# Design review: a nanobody against a Haemonchus placei SCP domain protein

Target, an SCP domain-containing protein from Haemonchus placei (possibly a single domain of it): MYTNDLVWSDEWAKKALDWAKSPEYSENVDPDLVVAGRRLIDNASDKPVWKKILDVLEDQFDEAEAELESLPPGTVYGCSGYMGTRNTKDDYVTAVCLYEKQ

Starting nanobody (VHH): QVQLQESGGGLVQAGGSLRLSCAASGGISRRYGMGWFRQAPGKEREFVAASVWIIHSTYYADSVRGRFTISRDNAKNTVYLEMNSLKPEDTAVYYCAARRIGEVDDARPDEDGFWGQGTQVTVSS

This is the structural model for those sequences.
Amino acid sequence: MYTNDLVWSDEWAKKALDWAKSPEYSENVDPDLVVAGRRLIDNASDKPVWKKILDVLEDQFDEAEAELESLPPGTVYGCSGYMGTRNTKDDYVTAVCLYEKQ
Amino acid sequence: QVQLQESGGGLVQAGGSLRLSCAASGGISRRYGMGWFRQAPGKEREFVAASVWIIHSTYYADSVRGRFTISRDNAKNTVYLEMNSLKPEDTAVYYCAARRIGEVDDARPDEDGFWGQGTQVTVSS
Repeated sequence: MYTNDLVWSDEWAKKALDWAKSPEYSENVDPDLVVAGRRLIDNASDKPVWKKILDVLEDQFDEAEAELESLPPGTVYGCSGYMGTRNTKDDYVTAVCLYEKQ
Repeated sequence: QVQLQESGGGLVQAGGSLRLSCAASGGISRRYGMGWFRQAPGKEREFVAASVWIIHSTYYADSVRGRFTISRDNAKNTVYLEMNSLKPEDTAVYYCAARRIGEVDDARPDEDGFWGQGTQVTVSS
């Protein structure tokens, strides 16, 4: 287990939220690593939003395991999730973690 | 390889407090959260609280929100459950578990998680 090698940042969590809300926000930040995903939500699902966010992140952490393991101790990061509604019936969840090496 | 060891259970009067500890050995991957579950006699095991440290988040069952606090000591690789305002209905065996973050509140035993042996909490009226 990576026992607190990384340093949580409310500032980077806010950036992660802005990233999750707007695809164009990514042009205004330059993190060293991005772990992000989006998943369409089955409207029949009654899972809480926080579980849907964690489902997305679990898949993305699995895919990025090697990159995450290579982050130096003291790397600063933040995460956020956002549930969006399209003008159709389908909802989606975006989850974003942004990392900056020091 | 991961082993979880609970401690801190006991007998306490209603309105009292207890602090449970769960020490992990062998390390736990970033894809796991750590949490607490409980099982009262004749009932199914139920979720109590979880800490997903990688995303700096905690989650609580509605029945304990505002009374219980989960916390983590990274230097000791230990998670805690501070239980306040205890009620007789909190009487149960409390289990520490490490679960994948997508299943952090799933009480079902399975091969993808790690479970402690449990510690008894008894709240008398």

Residues are numbered sequentially along each chain, without an antibody numbering scheme. All structures and binding outcomes here are computed, and none has been measured.

The site centres on a helical stretch of the target, where hydrophobic Trp50, Leu54, Leu57, Phe61 and Leu68 lie among Lys51 and the acids Asp55, Glu58, Asp62, Glu65 and Glu69. It also includes the target's N-terminal loop, from Met1 to Trp8, and strand residues such as Tyr77 and Cys79. At the start, the binder's CDR1 meets the N-terminus and the acids, CDR2 spans the strands and hydrophobic residues, and CDR3 lies along the helix.

Every replacement is in the binder. Each variant is built on and compared with the template, the best design up to that point.

## 1. Positions 27 and 30

With lysine in place of Gly27 and phenylalanine in place of Arg30, the variant is predicted to bind more strongly than the starting design. It becomes the template.

Gly27 only grazes target Met1, whereas lysine packs against target Tyr2. Arg30 lies on the target's Tyr2 and Leu6, while Phe30 reaches its Met1, Phe61 and Leu68 and forms a backbone hydrogen bond with Met1. An aromatic ring plausibly suits this hydrophobic patch better than a charge, though either replacement could be responsible.

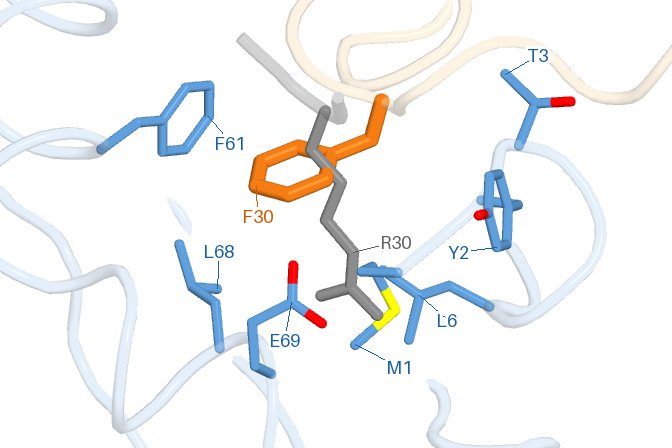
Phenylalanine in place of Arg30 near target Met1, Phe61 and Leu68, with the old side chain gray, the new one orange and target residues blue. These views use one predicted model apiece and draw its polar contacts as dashes; a bond that most other predictions lack is treated as absent in the text.

## 2. Positions 100 and 105

Swapping in tryptophan for Arg100 and leucine for Asp105 is expected to leave a far weaker binder. The template stays.

In the template, Arg100 forms salt bridges with target Glu58 and Asp62, and Asp105 with target Lys51. The variant has no reliable pose. Removing both charges may be the cause, but their shares cannot be separated here.

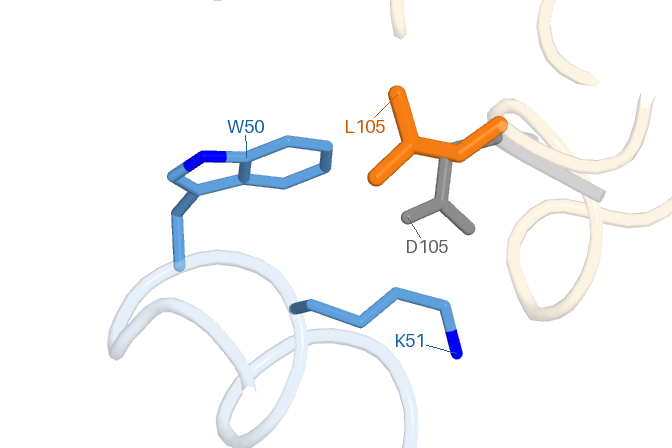
Leucine in place of Asp105 beside target Trp50 and Lys51.

## 3. Position 105

Note on tyrosine in place of Asp105: predicted binding stays about level, and the template is kept.

Tyrosine packs against target Trp50 and Lys51 as aspartate does, but gives up the salt bridge. That pairing therefore seems dispensable, at least when a ring takes its place.

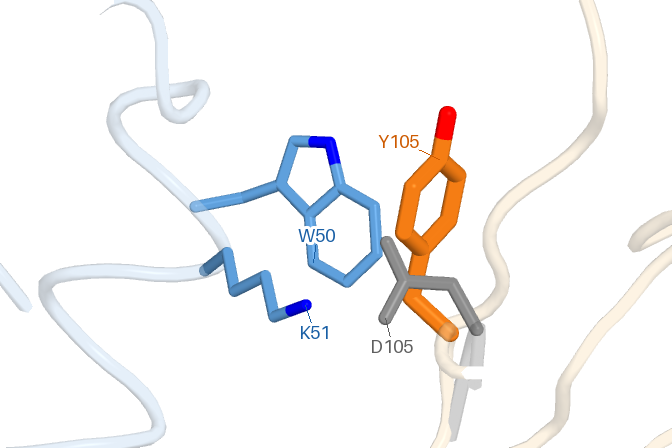
Tyrosine in place of Asp105 beside target Trp50 and Lys51.

## 4. Position 31

Grafting serine in place of Arg31 onto the template improves its predicted grip. Ser31 is carried forward.

Arginine forms salt bridges with target Glu58 and Asp62 and leans on target Phe61. Serine simply rests against Glu58 and hydrogen-bonds to Asp62. Meanwhile binder Lys27 gains salt bridges with target Glu65 and Glu69. A compact polar residue may let CDR1 settle more favorably, even at the price of its own charge pairs.

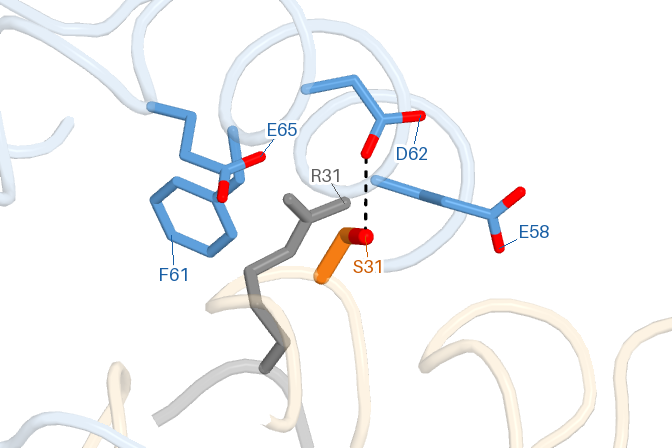
Serine in place of Arg31 among target Glu58, Phe61, Asp62 and Glu65.

## 5. Positions 53 and 54

Next to the template, the variant with aspartate in place of Trp53 and alanine in place of Ile54 is predicted to bind better. Both replacements are kept.

Trp53 packs on target Leu6, a contact that binder Phe30 picks up in the variant, and Asp53 hydrogen-bonds through its backbone to target Tyr77. Alanine retains isoleucine's contact with target Phe61 and its backbone bond to Tyr77. Less bulk may help this loop lie against the strand, though neither replacement is tested alone.

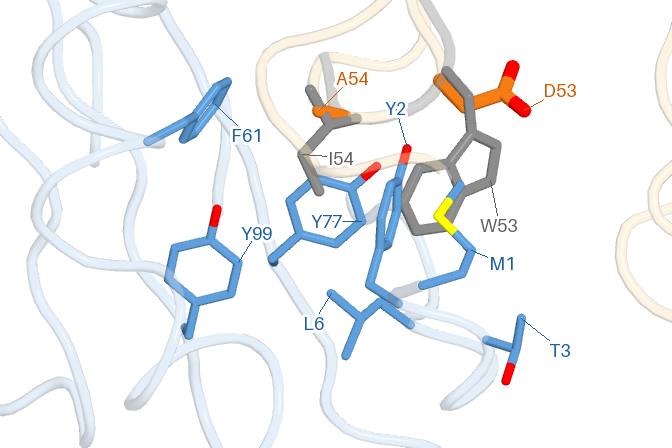
Aspartate in place of Trp53 and alanine in place of Ile54 near target Leu6, Phe61 and Tyr77.

## 6. Position 113

The variant with serine in place of Gly113 seems, by prediction, to bind about as strongly as the template, which stays.

Neither residue makes lasting contact with the target, so a small change at this CDR3 position probably has little to act on.

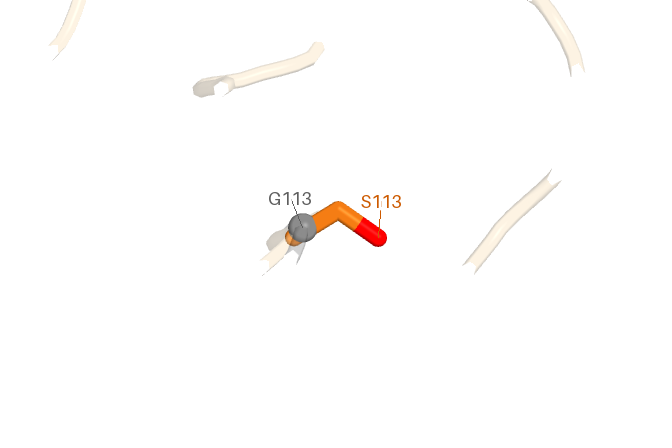
Serine in place of Gly113, with no target residue close enough to draw.

## 7. Positions 54 and 101

Swapping in lysine for Ala54 and phenylalanine for Ile101 is predicted to weaken the binder greatly. Neither is adopted.

In the template, Ala54 meets target Phe61 and Tyr77, and Ile101 sits among target Leu54, Leu57, Glu58 and Phe61. The variant docks differently: Phe101 lands on another surface, around target Trp19, Arg38 and Val96, while Lys54 only brushes target Asp59 and Glu63. One or both larger side chains may not fit the original site.

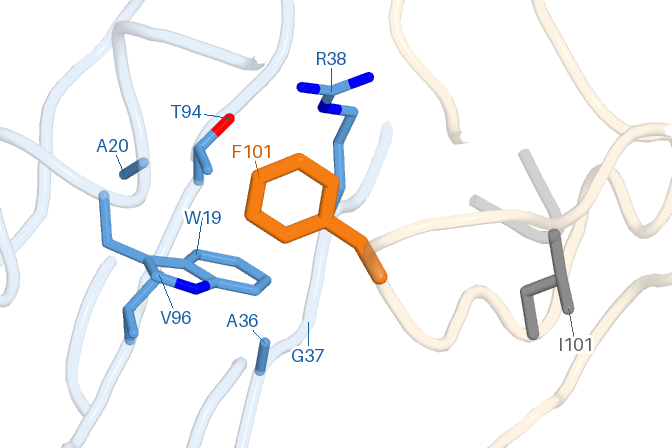
Phenylalanine in place of Ile101 near target Trp19, Arg38 and Val96, with the old binder laid onto the new pose.

## 8. Positions 31 and 104

Note on glycine in place of Ser31 and threonine in place of Val104: predicted binding goes down. The template is unchanged.

Glycine loses serine's hydrogen bond to target Asp62 and only skims target Glu58 and Phe61. Position 104 is marginal with either residue, lightly touching target Leu54. The missing hydroxyl at 31 is the likelier cause, though it is not isolated.

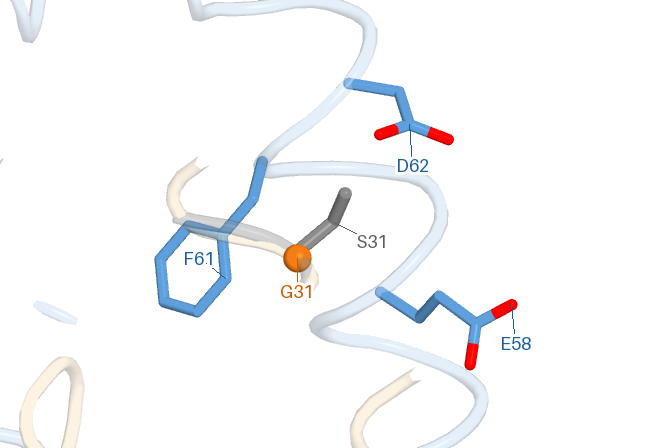
Glycine in place of Ser31 beside target Glu58, Phe61 and Asp62.

## 9. Positions 31 and 53

Grafting asparagine in place of Ser31 and tyrosine in place of Asp53 onto the template loosens its modelled grip. Both are set aside.

Asparagine keeps the hydrogen bond to target Asp62 but packs on target Phe61 instead of Glu58. Tyrosine keeps the backbone bond to target Tyr77 and adds contacts with the target's Thr3, Asn4 and Leu6. Binder Gly102, however, loses its backbone bond to target Glu58. The added bulk may shift the binder enough to outweigh the new contacts.

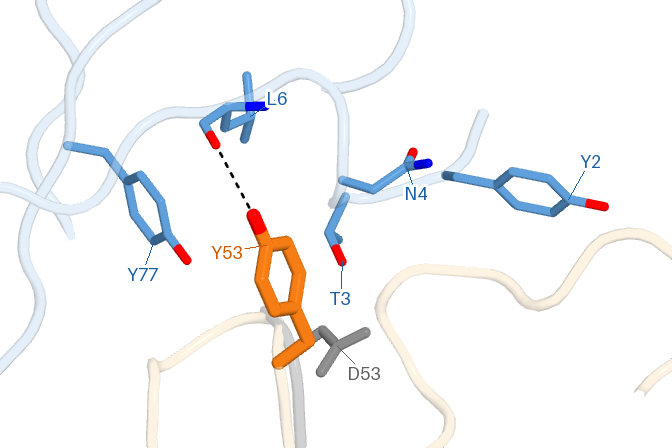
Tyrosine in place of Asp53 near target Thr3, Asn4, Leu6 and Tyr77.

## 10. Positions 30 and 105

Next to the template, the variant with leucine in place of Phe30 and tyrosine in place of Asp105 is predicted to bind worse. It is not taken further.

Phe30 spans the target's Tyr2, Leu6, Phe61 and Leu68, whereas leucine meets only its Thr3. Binder Lys27 and Ser31 also lose their polar bonds to target Glu69 and Asp62. Tyr105 trades the salt bridge for packing on target Lys51 and Leu54. Since Tyr105 alone is neutral on an earlier template, losing the ring at 30 is the more probable cause.

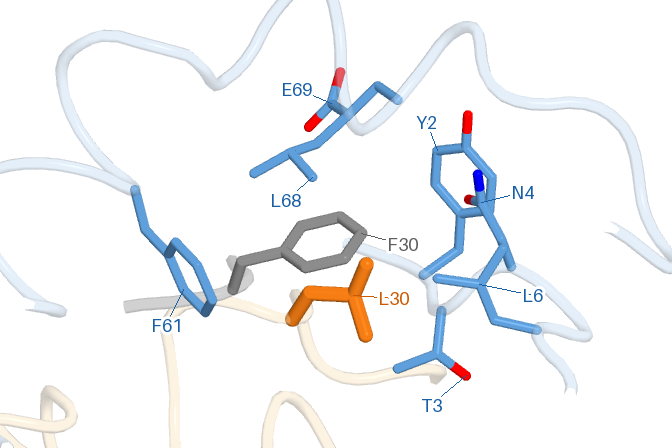
Leucine in place of Phe30 near target Tyr2, Thr3, Leu6, Phe61 and Leu68.

## 11. Positions 28 and 31

With lysine in place of Ile28 and tyrosine in place of Ser31, the variant appears in the model to bind far less strongly. The template stands.

Ile28 packs on target Met1, which lysine hardly reaches. Tyrosine spreads over target Phe61, Asp62 and Glu65 without serine's hydrogen bond. The result fits a preference for a small hydroxyl residue at 31, but the lost hydrophobic contact at 28 may matter too.

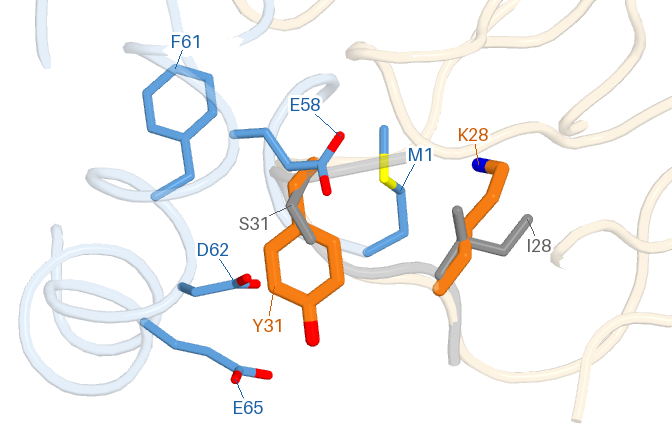
Lysine in place of Ile28 and tyrosine in place of Ser31 near target Met1, Phe61, Asp62 and Glu65.

## 12. Positions 56 and 100

Swapping in phenylalanine for His56 and leucine for Arg100 is expected to give a much weaker binder. Both are dropped.

In the template, His56 rests on target Trp8 and Arg100 pairs with target Glu58. The variant cannot be placed with confidence. As in variant 2, a hydrophobic residue replaces the charge that faces the acids, which casts suspicion on position 100 without clearing Phe56.

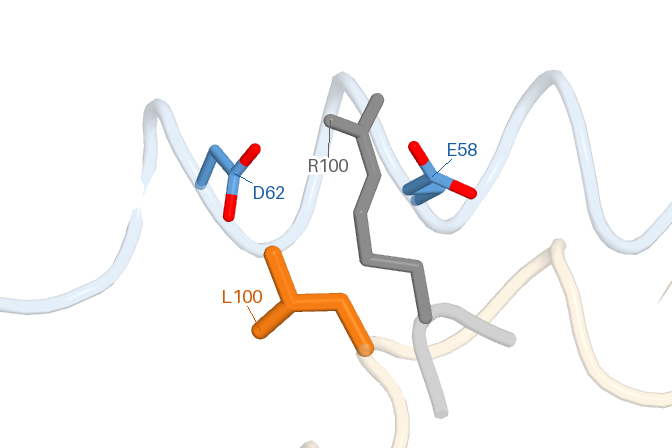
Leucine in place of Arg100 beside target Glu58 and Asp62, with the variant laid onto the earlier design's pose.

## 13. Positions 101 and 105

Note on glutamate in place of Ile101 and alanine in place of Asp105: computed binding falls sharply. The template is retained.

Glutamate still touches target Leu54 and Phe61 and hydrogen-bonds to the backbone of target Glu58, but loses isoleucine's contact with target Leu57. Alanine keeps target Trp50 and loses the salt bridge to Lys51. Variant 3 tolerates losing that bridge, so an acid in a hydrophobic patch beside another acid is the likelier problem, although alanine's small size may contribute.

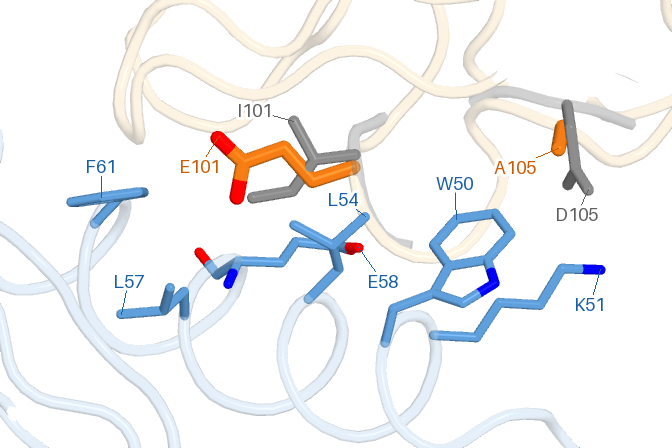
Glutamate in place of Ile101 and alanine in place of Asp105 along target Trp50, Lys51, Leu54, Glu58 and Phe61.

## 14. Position 99

Grafting lysine in place of Arg99 onto the template leaves its predicted grip essentially unchanged. Arg99 stays.

Neither side chain engages the target consistently, and the charge is conserved, which probably explains the lack of effect.

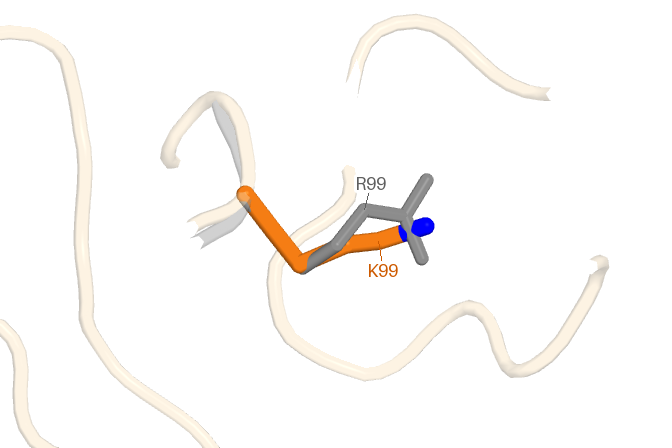
Lysine in place of Arg99, with no target residue near enough to show.

## 15. Positions 30 and 54

Next to the template, the variant with methionine in place of Phe30 and tryptophan in place of Ala54 is predicted to bind far worse. Neither is kept.

Methionine holds target Phe61 and Leu68 but lets go of the target's Tyr2 and Leu6. Tryptophan retains alanine's contacts and extends to target Tyr2 and Thr3. Binder Lys27 loses its salt bridge to target Glu69, and binder Ile101 loses target Leu54. The large ring may crowd the space that Phe30 fills in the template.

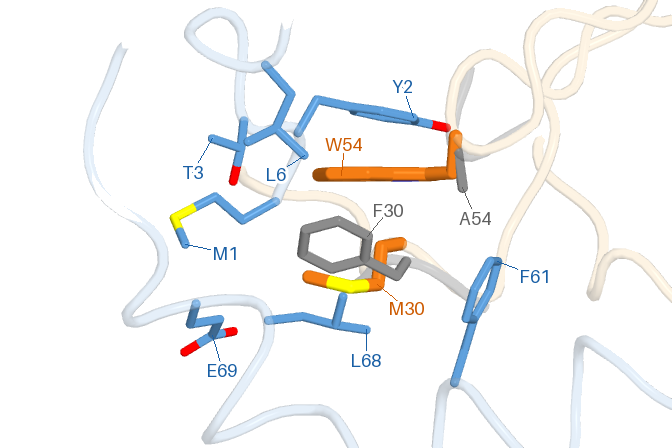
Methionine in place of Phe30 and tryptophan in place of Ala54 near target Tyr2, Thr3, Phe61 and Leu68.

## 16. Positions 30 and 102

With tyrosine in place of Phe30 and leucine in place of Gly102, the variant seems likely, from the prediction, to bind less strongly. The template remains.

Tyrosine preserves phenylalanine's packing and adds a hydrogen bond to target Asn4. Leucine moves the backbone bond at 102 from target Glu58 to Lys51 and presses on target Asp55, while binder Ala54 loses its bond to target Tyr77. This suggests that a side chain at 102 disturbs the fit, though the new hydroxyl could also carry a cost.

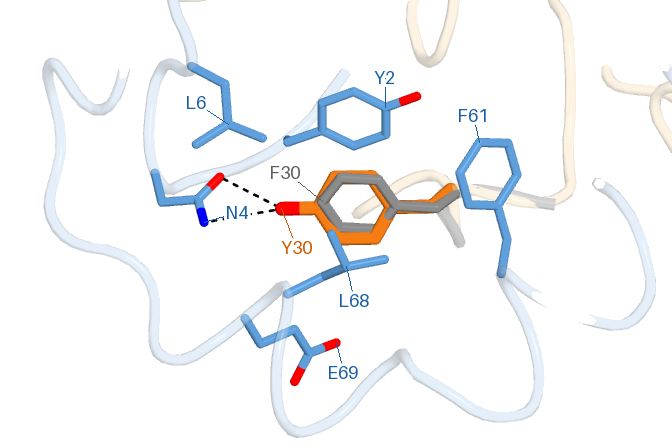
Tyrosine in place of Phe30 among target Tyr2, Asn4, Leu6, Phe61 and Leu68.

## 17. Positions 28 and 59

Swapping in alanine for Ile28 and glutamine for Tyr59 is predicted to leave the binder far weaker. The variant is set aside.

In the template, Ile28 covers target Met1, and Tyr59 covers target Trp50 and Leu54. No dependable pose emerges for the variant. Both replacements remove hydrophobic surface, and either could account for the loss.

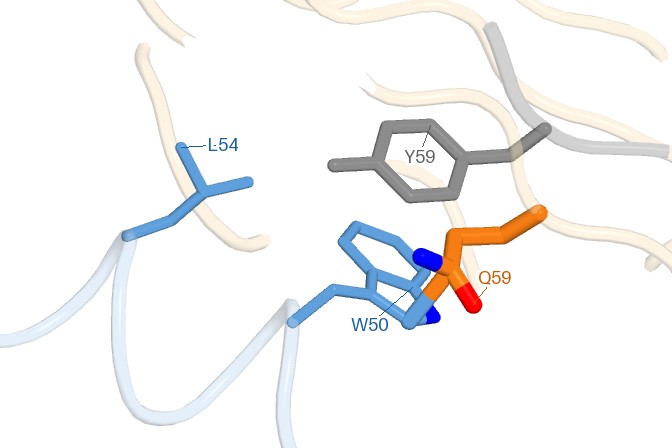
Glutamine in place of Tyr59 beside target Trp50 and Leu54.

## 18. Positions 27 and 28

Note on glutamine in place of Lys27 and proline in place of Ile28: predicted binding drops steeply. The template holds.

Both original residues pack on target Met1, and Lys27 also pairs with target Glu69. The variant's placement is too uncertain to read contacts from. Glutamine cannot form that salt bridge and proline restricts the backbone, so CDR1 may lose both an anchor and its shape.

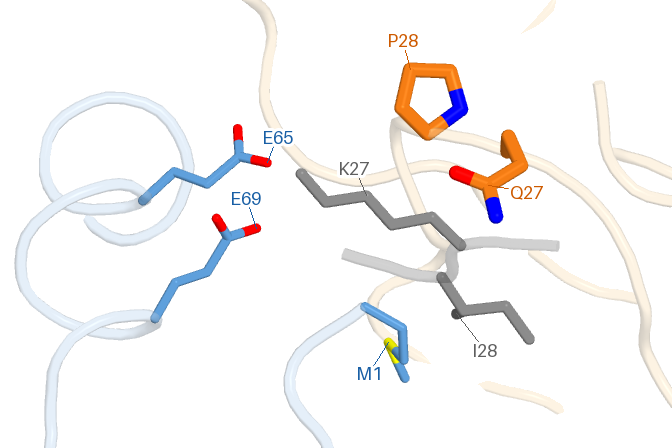
Glutamine in place of Lys27 and proline in place of Ile28 near target Met1, Glu65 and Glu69, with the variant laid onto the earlier design's pose.

## 19. Positions 30 and 100

Grafting leucine in place of Phe30 and asparagine in place of Arg100 onto the template greatly loosens its predicted grip. Neither is carried forward.

Leucine touches the target's Met1, Tyr2, Thr3 and Leu68 but misses its Leu6 and Phe61. As in variant 10, binder Lys27 and Ser31 lose their polar bonds. Asparagine still lies against target Glu58, without the salt bridge. The fall is larger than in variant 10, which suggests that the charge at 100 matters.

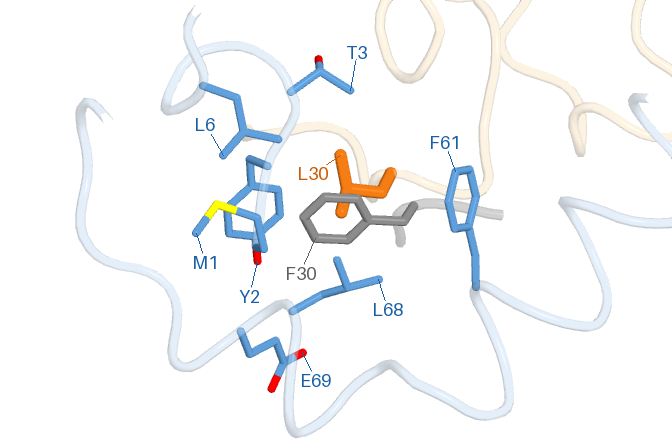
Leucine in place of Phe30 near target Met1, Tyr2, Thr3, Phe61 and Leu68.

## The best design

The best design is variant 5, which differs from the start at Lys27, Phe30, Ser31, Asp53 and Ala54. It is predicted to bind far better than the starting nanobody, and its interface is modelled with confidence.

Final sequence: QVQLQESGGGLVQAGGSLRLSCAASGKISFSYGMGWFRQAPGKEREFVAASVDAIHSTYYADSVRGRFTISRDNAKNTVYLEMNSLKPEDTAVYYCAARRIGEVDDARPDEDGFWGQGTQVTVSS

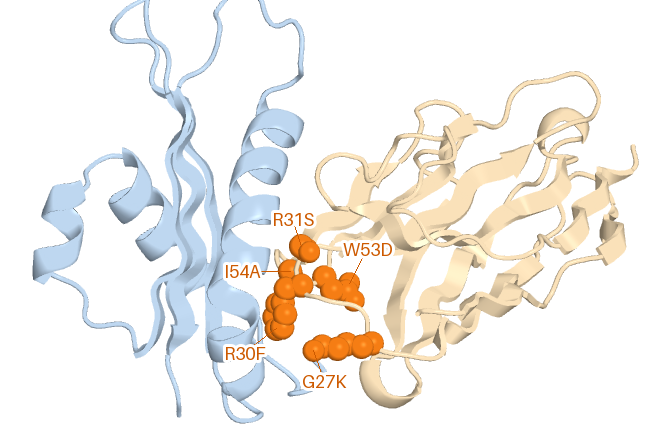
The whole final complex, with the target pale blue, the binder pale orange and the side chains that differ from the start as orange spheres.

## What this target wants from a binder

The predictions favor hydrophobic cover of the target's helical face and N-terminus. Binder Phe30 links target Tyr2 and Leu6 to Phe61 and Leu68, while binder Ile101 and Ile55 sit against target Leu54 and Phe61. At the edges, binder Ile28 covers target Met1, His56 meets target Trp8, and Tyr59 covers target Trp50 and Leu54.

Facing the target's acids, the predictions favor positive charge at binder positions 27 and 100, paired with Glu69 and Glu58, but a small serine at 31, bonded to Asp62. Where the binder's backbone forms hydrogen bonds, compact residues fare best: Asp53 and Ala54 at target Tyr77, and Gly102 at target Glu58. Position 105 accepts aspartate or tyrosine, and conservative changes at 99 and 113 make little predicted difference.

The predictions argue against bulk at binder positions 31, 53, 54 and 102, a non-aromatic residue at 30, an acid at 101, loss of the charge at 100, and less hydrophobic surface at 28 or 59. Most of this evidence comes from paired replacements, so the role of each single position remains an inference.